A leucine ends the target's chain, placing a greasy side chain beside the charged terminus. It belongs to a site of strands, helices and loops on a DUF493 domain-containing protein from Verrucomicrobiota, whose sequence here may be a single domain.

Target: MRELNQDELDQLFPAECHFKVICKDREGMEKDLNQSLEDIGLTGIVFQPRGRSAKGTYITFDLSMVVESHERMRAMDEAIRAVEGVRMLL

Starting nanobody: EVQLVESGGGVVQPGGSLRLSCAASGFTLSDYPMYWYRQAAGIERELIAAITSDDFTDYVDSVKGRFTISRDNSENTMYLQMNSLRAEDTGLYYCARSRFGGIDTSPNEGLLSWGQGTLVTVSS

Modelled complex:
């Protein structure tokens, strides 16, 4: 299977994307995640809490949405990962 | 050319173990998020395990504590250690790589590159 070039990757969008965020269970975590998307111009997008780890150290949030472009997906990935306490984005 | 080649599938009894391998060529495996999916007959593919470019891992609840995803960067190979296998674990197992280097993305199937799969059969 060959690598796709930038134009070919761009043609995959718009696409339904699913984001699973594993992060520290800290006060303000959900608010900060939602704010990270507002900071890049995505208003009205709300992460859904899904559960906590058995030890209570981590919490998981889900988001499903149509992403309009490859560039938008990269911006979302960068913004979410920059939030303090984010450990894993899937 | 990017290639993902799964191996290690076979027939085992319930309670048994298997280790699957995903040998990667044409790219550096540690630069990408990598995934294991499985597909039982008549069902859509199911994400079962993920490892990020930073070696963080996650699993679906049905395999937590039984399956372990790992990678060996010197061999450019990802593994899935499967212990305490059950009949419902039967299926075709695929490794997958994100099409996007340098970011960890959601495992939307259209955004992944796939191997050909290796068959795991758990039968008594």
């Amino acid at each position: 299977m060959r690598e796709l070039n930038q134009d070919e990757l761009d043609q995959l969008f718009p696409a339904e994307c699913h984001f699973k965020v594993i992060c520290k269970d800290r006060e303000g975590m959900e608010k900060d995640l939602n704010q990270s998307l507002e900071d890049i111009g995505l208003t009205g997008i709300v992460f859904q809490p899904r559960g906590r780890s058995a030890k209570g150290t981590y919490i998981t949030f889900d988001l499903s949405m149509v992403v309009e472009s490859h560039e938008r997906m990269r911006a979302m990935d960068e913004a979410i990962r920059a939030v303090e306490g984010v450990r894993m984005l899937l | 050319e990017v290639q993902l080649v799964e191996s290690g599938g076979g027939v085992v009894q319930p309670g048994g173990s298997l280790r699957l391998s995903c040998a990667a060529s044409g790219f550096t495996l540690s630069d990408y998020p990598m995934y294991w999916y499985r597909q039982a007959a008549g069902i859509e593919r199911e994400l079962i395990a993920a490892i990020t470019s930073d070696d963080f891992t996650d699993y679906v609840d049905s395999v937590k504590g039984r399956f372990t995803i790992s990678r060996d960067n010197s061999e450019n190979t990802m593994y899935l250690q499967m212990n305490s296998l059950r009949a419902e674990d039967t299926g075709l197992y695929y490794c997958a790589r994100s099409r996007f280097g340098g970011i960890d993305t959601s495992p939307n199937e259209g955004l992944l590159s796939w191997g050909q799969g290796t068959l795991v059969t758990v039968s008594s």

All structures and binding effects here are computed predictions, with nothing measured in a laboratory. Numbering runs sequentially along each chain. Each round mutates the incumbent, the best binder so far.

## Round 1

The starting nanobody has no reliable placement on the target, so its contacts are unknown. What does D54Y+R97H+S113L do in the binding loops CDR2 and CDR3?

Result: Computed binding goes down. The placement stays uncertain, leaving no contacts to explain why.

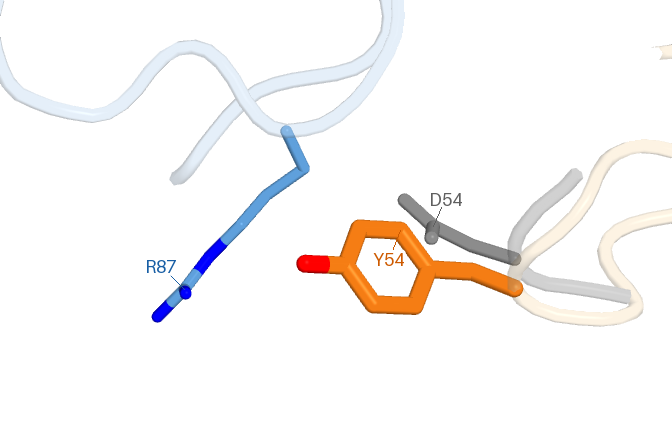
D54Y near target Arg87, with the old binder overlaid on the new pose, the old side chain gray, the new orange and target residues blue. In every panel, a dashed line is a polar contact in that particular model; a bond that most other predictions lack is treated as absent in the text.

## Round 2

Still without contacts to consult, what should we expect from F100G+I103V+P107A, which trims CDR3?

Result: Predicted affinity decreases, again without a dependable pose. The start remains the incumbent.

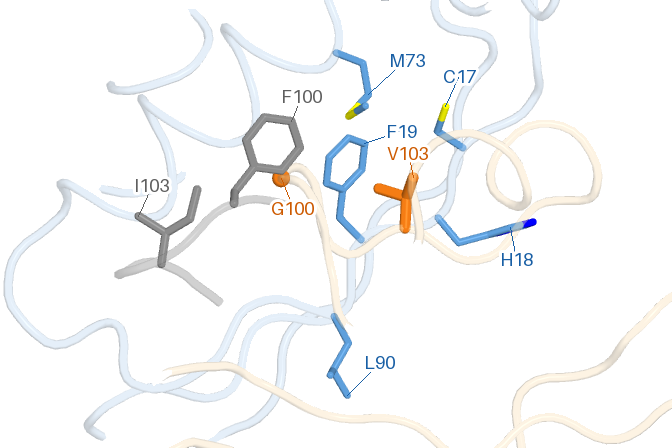
F100G+I103V near target Cys17, His18, Phe19, Met73 and Leu90, with the binders overlaid.

## Round 3

G101P+D104S+P107T relocates a proline and removes a charge in the same unplaced loop. What follows?

Result: Computed binding goes up, and the mutations are kept. A pose emerges: binder Ser104 hydrogen-bonds to the target's Leu89 backbone and rests against Leu90, Thr107 meets target His18, and Pro101 grazes target Arg74. The loop may now be better shaped for the site.

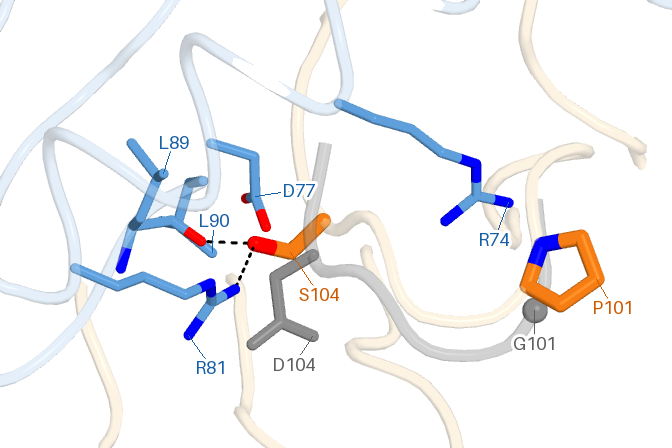
D104S+G101P with target Arg74, Asp77, Leu89 and Leu90.

## Round 4

Binder Thr52 touches target Met88, Asp58 contacts target Ile22 and Met88 and salt-bridges Lys20, and Ile103 lies against target Met73 and Arg74. How does T52N+D58Y+I103V fare?

Result: Predicted affinity increases, giving a new incumbent. Tyr58 covers target Lys20, Ile22 and Leu90, Asn52 adds a hydrogen bond to the target's Arg87 backbone, and Val103 meets target Arg74 and Asp77. Aromatic packing and the added bond plausibly outweigh the lost salt bridge.

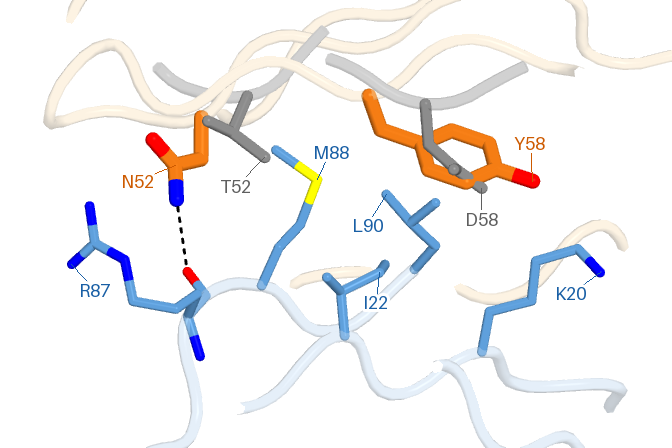
D58Y+T52N with target Lys20, Ile22, Arg87, Met88 and Leu90.

## Round 5

Binder Phe56 leans on the target's Ile22, Tyr58, Arg87 and Met88. Ala50 grazes target Met88 and Leu90, and Ser113 target Met1. What about A50S+F56Y+S113T?

Result: Computed binding goes down. Thr113 sits closer to target Met1, but Tyr56 retains only target Arg87 and Met88, and binder Asn52 loses its backbone bond. CDR2 may fit less well.

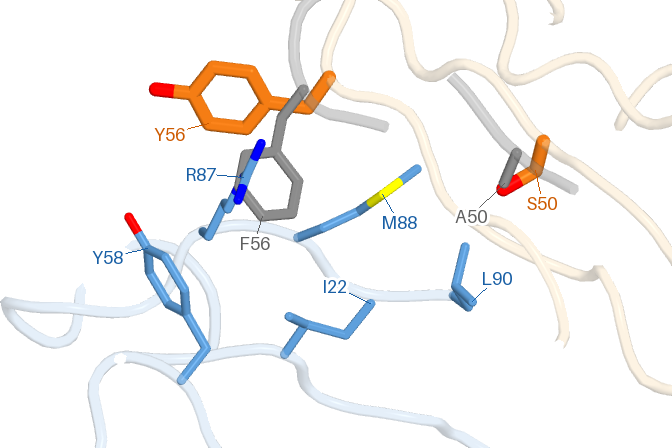
F56Y+A50S with target Ile22, Tyr58, Arg87, Met88 and Leu90.

## Round 6

Binder Pro33 has no steady partner, Phe56 sits as before, and Ser106 touches target Cys17 and Phe19. Which way does P33Y+F56V+S106G move the prediction?

Result: Up goes computed binding, and all three carry forward. Tyr33 hydrogen-bonds to the target's Leu89 backbone, Val56 keeps target Arg87 and Met88, and Gly106 makes only glancing contacts. The binder's Thr57 backbone also bonds to target Arg87. These gains may offset bonds lost by binder Asn52 and Ser104.

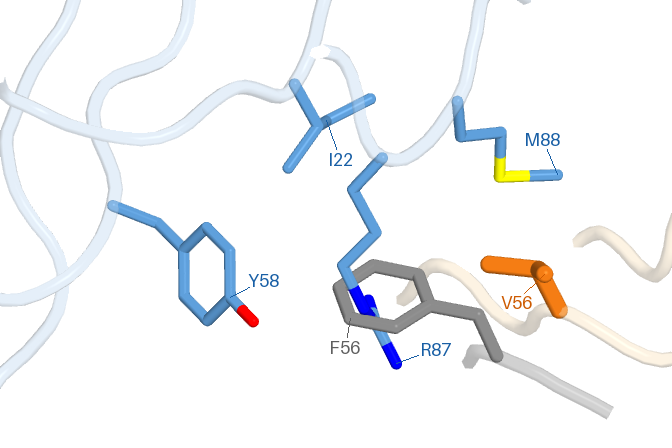
F56V with target Ile22, Tyr58, Arg87 and Met88.

## Round 7

Binder Phe100 nestles among target Leu9, Phe13, His70 and Met73. Thr105 also touches that methionine, while Asn108 hydrogen-bonds to the target's Glu16 backbone. What comes of F100G+T105A+N108L?

Result: Predicted affinity decreases sharply. Leu108 finds target Phe13, Ala15, Cys17 and Met73, but Gly100 holds nothing and Ala105 scarcely reaches the methionine. The new packing apparently cannot replace the ring and hydrogen bond.

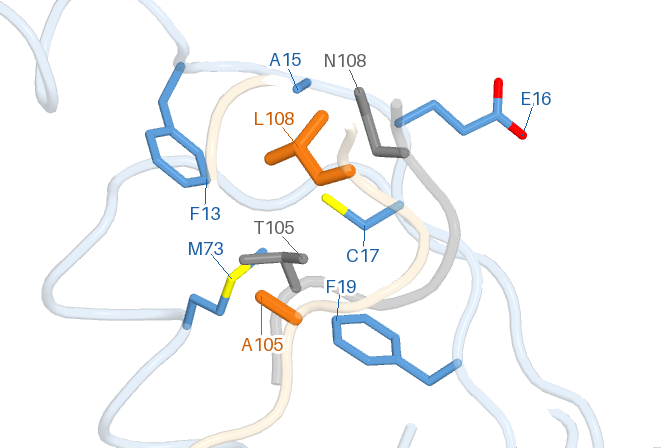
N108L+T105A with target Phe13, Ala15, Glu16, Cys17 and Met73.

## Round 8

Binder Tyr33 bonds to target Leu89, Val56 touches target Arg87 and Met88, and Tyr58 spans target Lys20, Ile22, Met88 and Leu90. What if Y33P+V56F+Y58D restores the original residues?

Result: Computed binding goes down. Asp58 regains its salt bridge and Phe56 reaches target Ile22, but the bonds from binder positions 33 and 57 vanish, which may cost more.

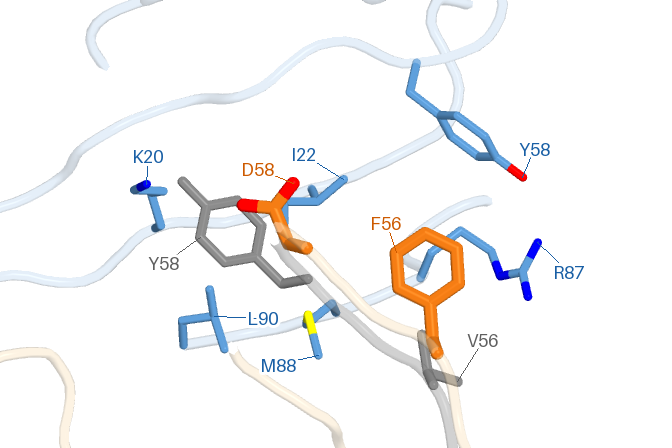
Y58D+V56F with target Lys20, Ile22, Arg87, Met88 and Leu90.

## Round 9

Binder Ser104 lies against target Leu89 and Leu90, its backbone bonded to target Asp77. Asn108 holds target Glu16, and Gly110 brushes target Leu12. How does S104K+N108F+G110A compare?

Result: There is a large decrease in predicted affinity. The pose shifts, with Phe108 against target Leu12, Ala15 and Cys17 and Lys104 lacking a steady partner. Bulkier residues probably disrupt the loop's hydrogen-bonded fit.

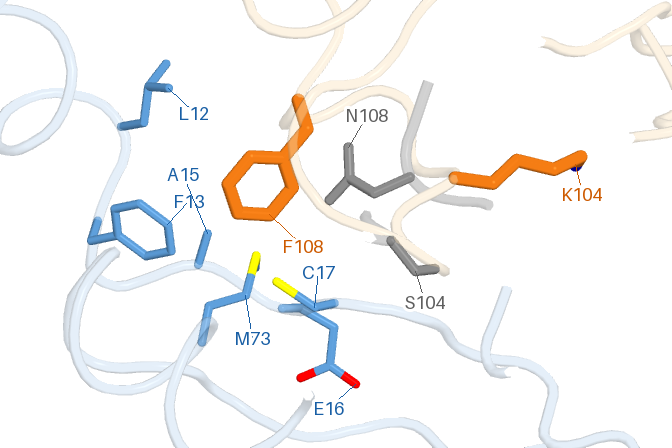
S104K+N108F near target Leu12, Ala15, Glu16 and Cys17, with the binders overlaid.

## Round 10

Binder Arg99 lies along target Leu4 and Leu9, Pro101 bonds through its backbone to target Arg74, and Ser113 skims target Met1. What does R99Q+P101E+S113T change?

Result: Computed binding goes down. Glu101 preserves the backbone bond, but Gln99 only brushes the leucines. Arginine's long chain or proline's stiffness may be missed.

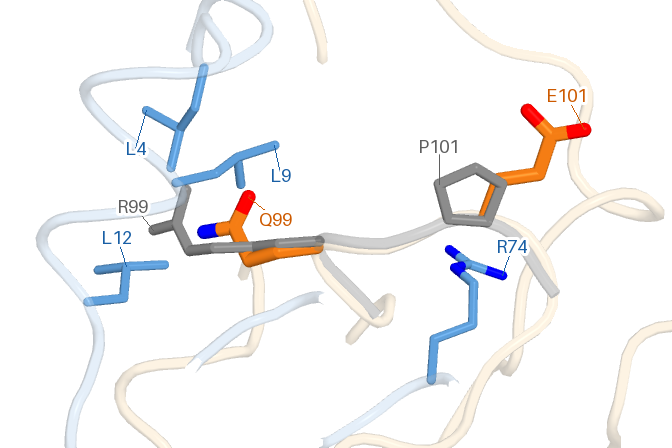
R99Q+P101E with target Leu4, Leu9, Leu12 and Arg74.

## Round 11

Binder Ala50 contacts target Leu90, Leu111 meets target Leu12, and Ser113 grazes target Met1. What happens when A50F+L111Y+S113W makes them all aromatic?

Result: Predicted affinity decreases steeply, and no reliable pose remains. Crowding is a reasonable guess, without contacts to confirm it.

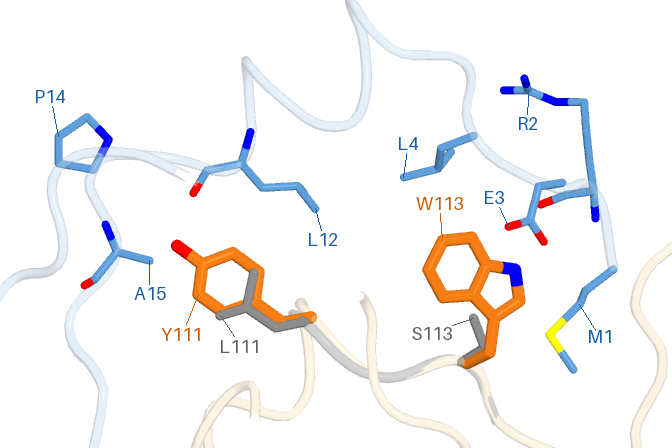
L111Y+S113W near target Met1, Leu4 and Leu12, with the variant overlaid on the earlier pose.

## Round 12

Binder Tyr33 bonds to target Leu89, Gly106 skims target His18, Phe19 and Leu90, and Thr107 pairs backbone to backbone with that histidine. Where does Y33E+G106S+T107A lead?

Result: Predicted affinity increases, and this becomes the incumbent. Ala107 keeps the pairing and settles against target Cys17, His18 and Phe19, while Glu33 and Ser106 touch only lightly. Binder Ser104 regains its bond to target Leu89, and Gly102 gains one to target Arg81, suggesting a better-seated CDR3.

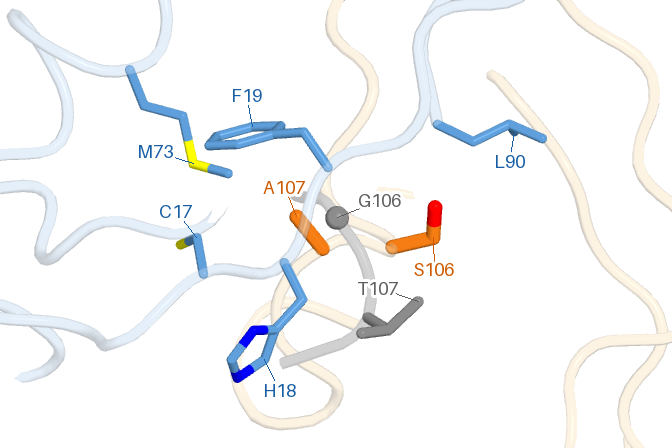
T107A+G106S with target Cys17, His18, Phe19 and Leu90.

## Round 13

Binder Phe100 contacts target Leu9, Phe13 and His70, while Ala107 and Asn108 follow the target strand from Glu16 to Phe19. What would you predict for F100G+A107N+N108I?

Result: Computed binding goes far down. Ile108 reaches target Leu12, Phe13 and Ala15, but Gly100 loses contact and Asn107 merely grazes target His18. Losing the ring and the strand bonds together is the likely cause.

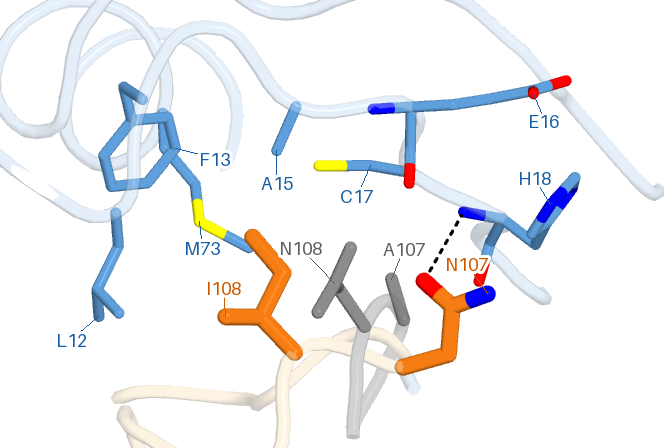
A107N+N108I with target Leu12, Phe13, Glu16 and His18.

## Round 14

Binder Val103 rests on target Arg74 and Asp77, Ser104 bonds to target Asp77 and Leu89, and Asn108 to target Glu16. How about V103K+S104L+N108I?

Result: Predicted affinity decreases greatly, and the placement becomes uncertain. One possible reason is that leucine and isoleucine side chains cannot form hydrogen bonds.

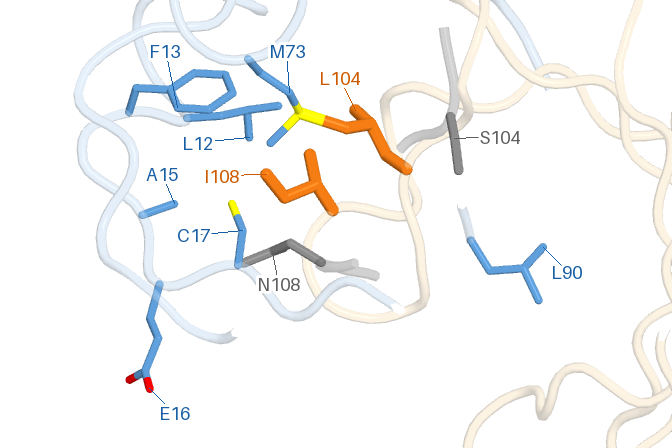
S104L+N108I with target Phe13, Glu16, Met73 and Leu90.

## Round 15

Binder Ser104 and Asn108 hold those same bonds, and Leu111 sits among target Leu12, Phe13 and Met73. What does S104D+N108Y+L111N bring?

Result: Computed binding goes down markedly. Tyr108 takes over the leucine's partners, Asn111 just reaches target Leu9, and Asp104 touches only target Leu90. Once more, packing seems a poor substitute for the lost bonds.

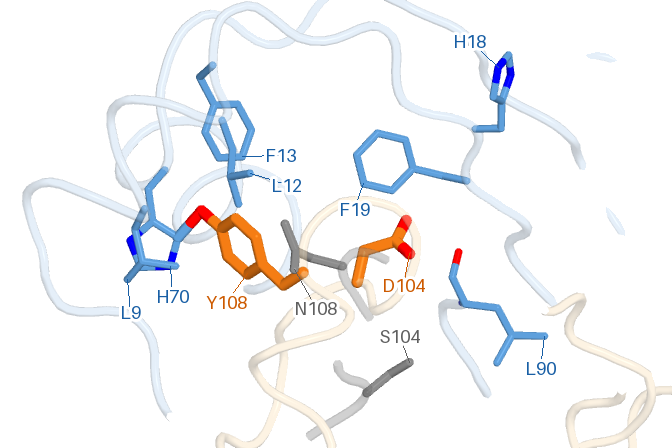
N108Y+S104D near target Leu12, Phe13 and Leu90, with the binders overlaid.

## Round 16

Binder Arg99 touches target Leu4 and Leu9, Ser104 links target Asp77 and Leu89, and Thr105 meets target Met73. What is the effect of R99L+S104N+T105Y?

Result: Predicted affinity decreases sharply. Yet Leu99 and Asn104 keep those partners, and Tyr105 adds a hydrogen bond to target His70. Target Arg81 trades its bond with binder Gly102 for a salt bridge with binder Glu33. The contacts do not explain so large a loss.

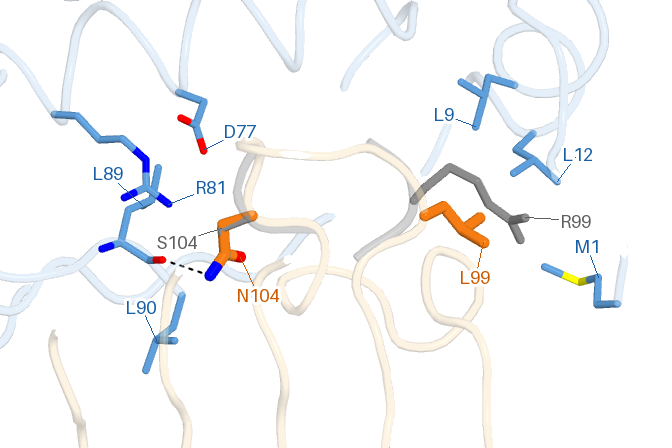
S104N+R99L with target Leu9, Asp77, Arg81 and Leu89.

## Round 17

Binder Tyr32 and Tyr35 brush target Glu3 and Leu90 respectively, and Thr105 rests on target Met73. How does Y32W+Y35I+T105S turn out?

Result: Computed binding goes down a long way. Trp32 and Ile35 lack steady contacts, Ser105 only skims target His18, and binder Thr57 and Gly102 lose their backbone bonds. The replaced residues may help support the loops.

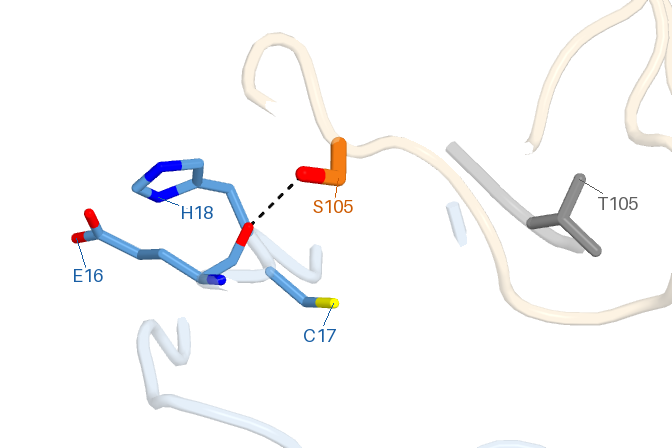
T105S near target Glu16, Cys17 and His18, with the binders overlaid.

## What does this target want?

The best design comes from round 12, with a confidently modelled interface and predicted affinity far above the start. Its net mutations are P33E+T52N+F56V+D58Y+G101P+I103V+D104S+P107A.

Final nanobody: EVQLVESGGGVVQPGGSLRLSCAASGFTLSDYEMYWYRQAAGIERELIAAINSDDVTYYVDSVKGRFTISRDNSENTMYLQMNSLRAEDTGLYYCARSRFPGVSTSANEGLLSWGQGTLVTVSS

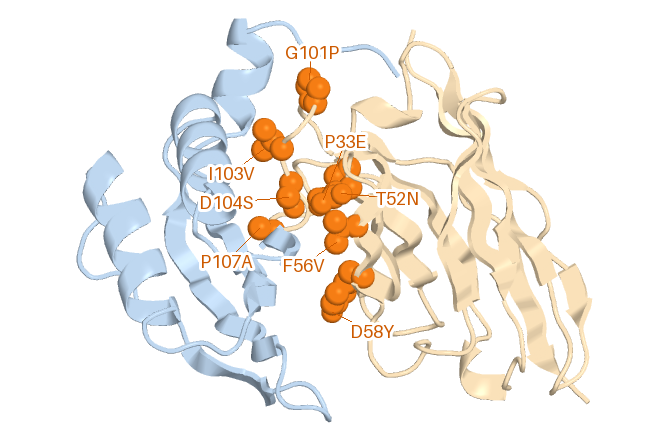
The final complex, with the target pale blue, the binder pale orange and side chains that differ from the start as orange spheres.

Because mutations come in groups, each position's role is an inference. The predictions favor a CDR3 that hydrogen-bonds to the target's backbone through compact residues: Ser104 to target Leu89, Ala107 to target His18 and Asn108 to target Glu16. Around them, they favor aromatic Phe100, aliphatic Leu111, branched Thr105 and long Arg99 over the target's hydrophobic Leu4, Leu9, Leu12, Phe13 and Met73. In CDR2, they favor a modest Val56 beside target Arg87 and an aromatic Tyr58 across target Ile22, Met88 and Leu90.

The changes to avoid, by these predictions, are glycine at binder position 100, larger or charged residues at 104, hydrophobic or aromatic ones at 108, replacement of Thr105, and simultaneous aromatics at 50, 111 and 113.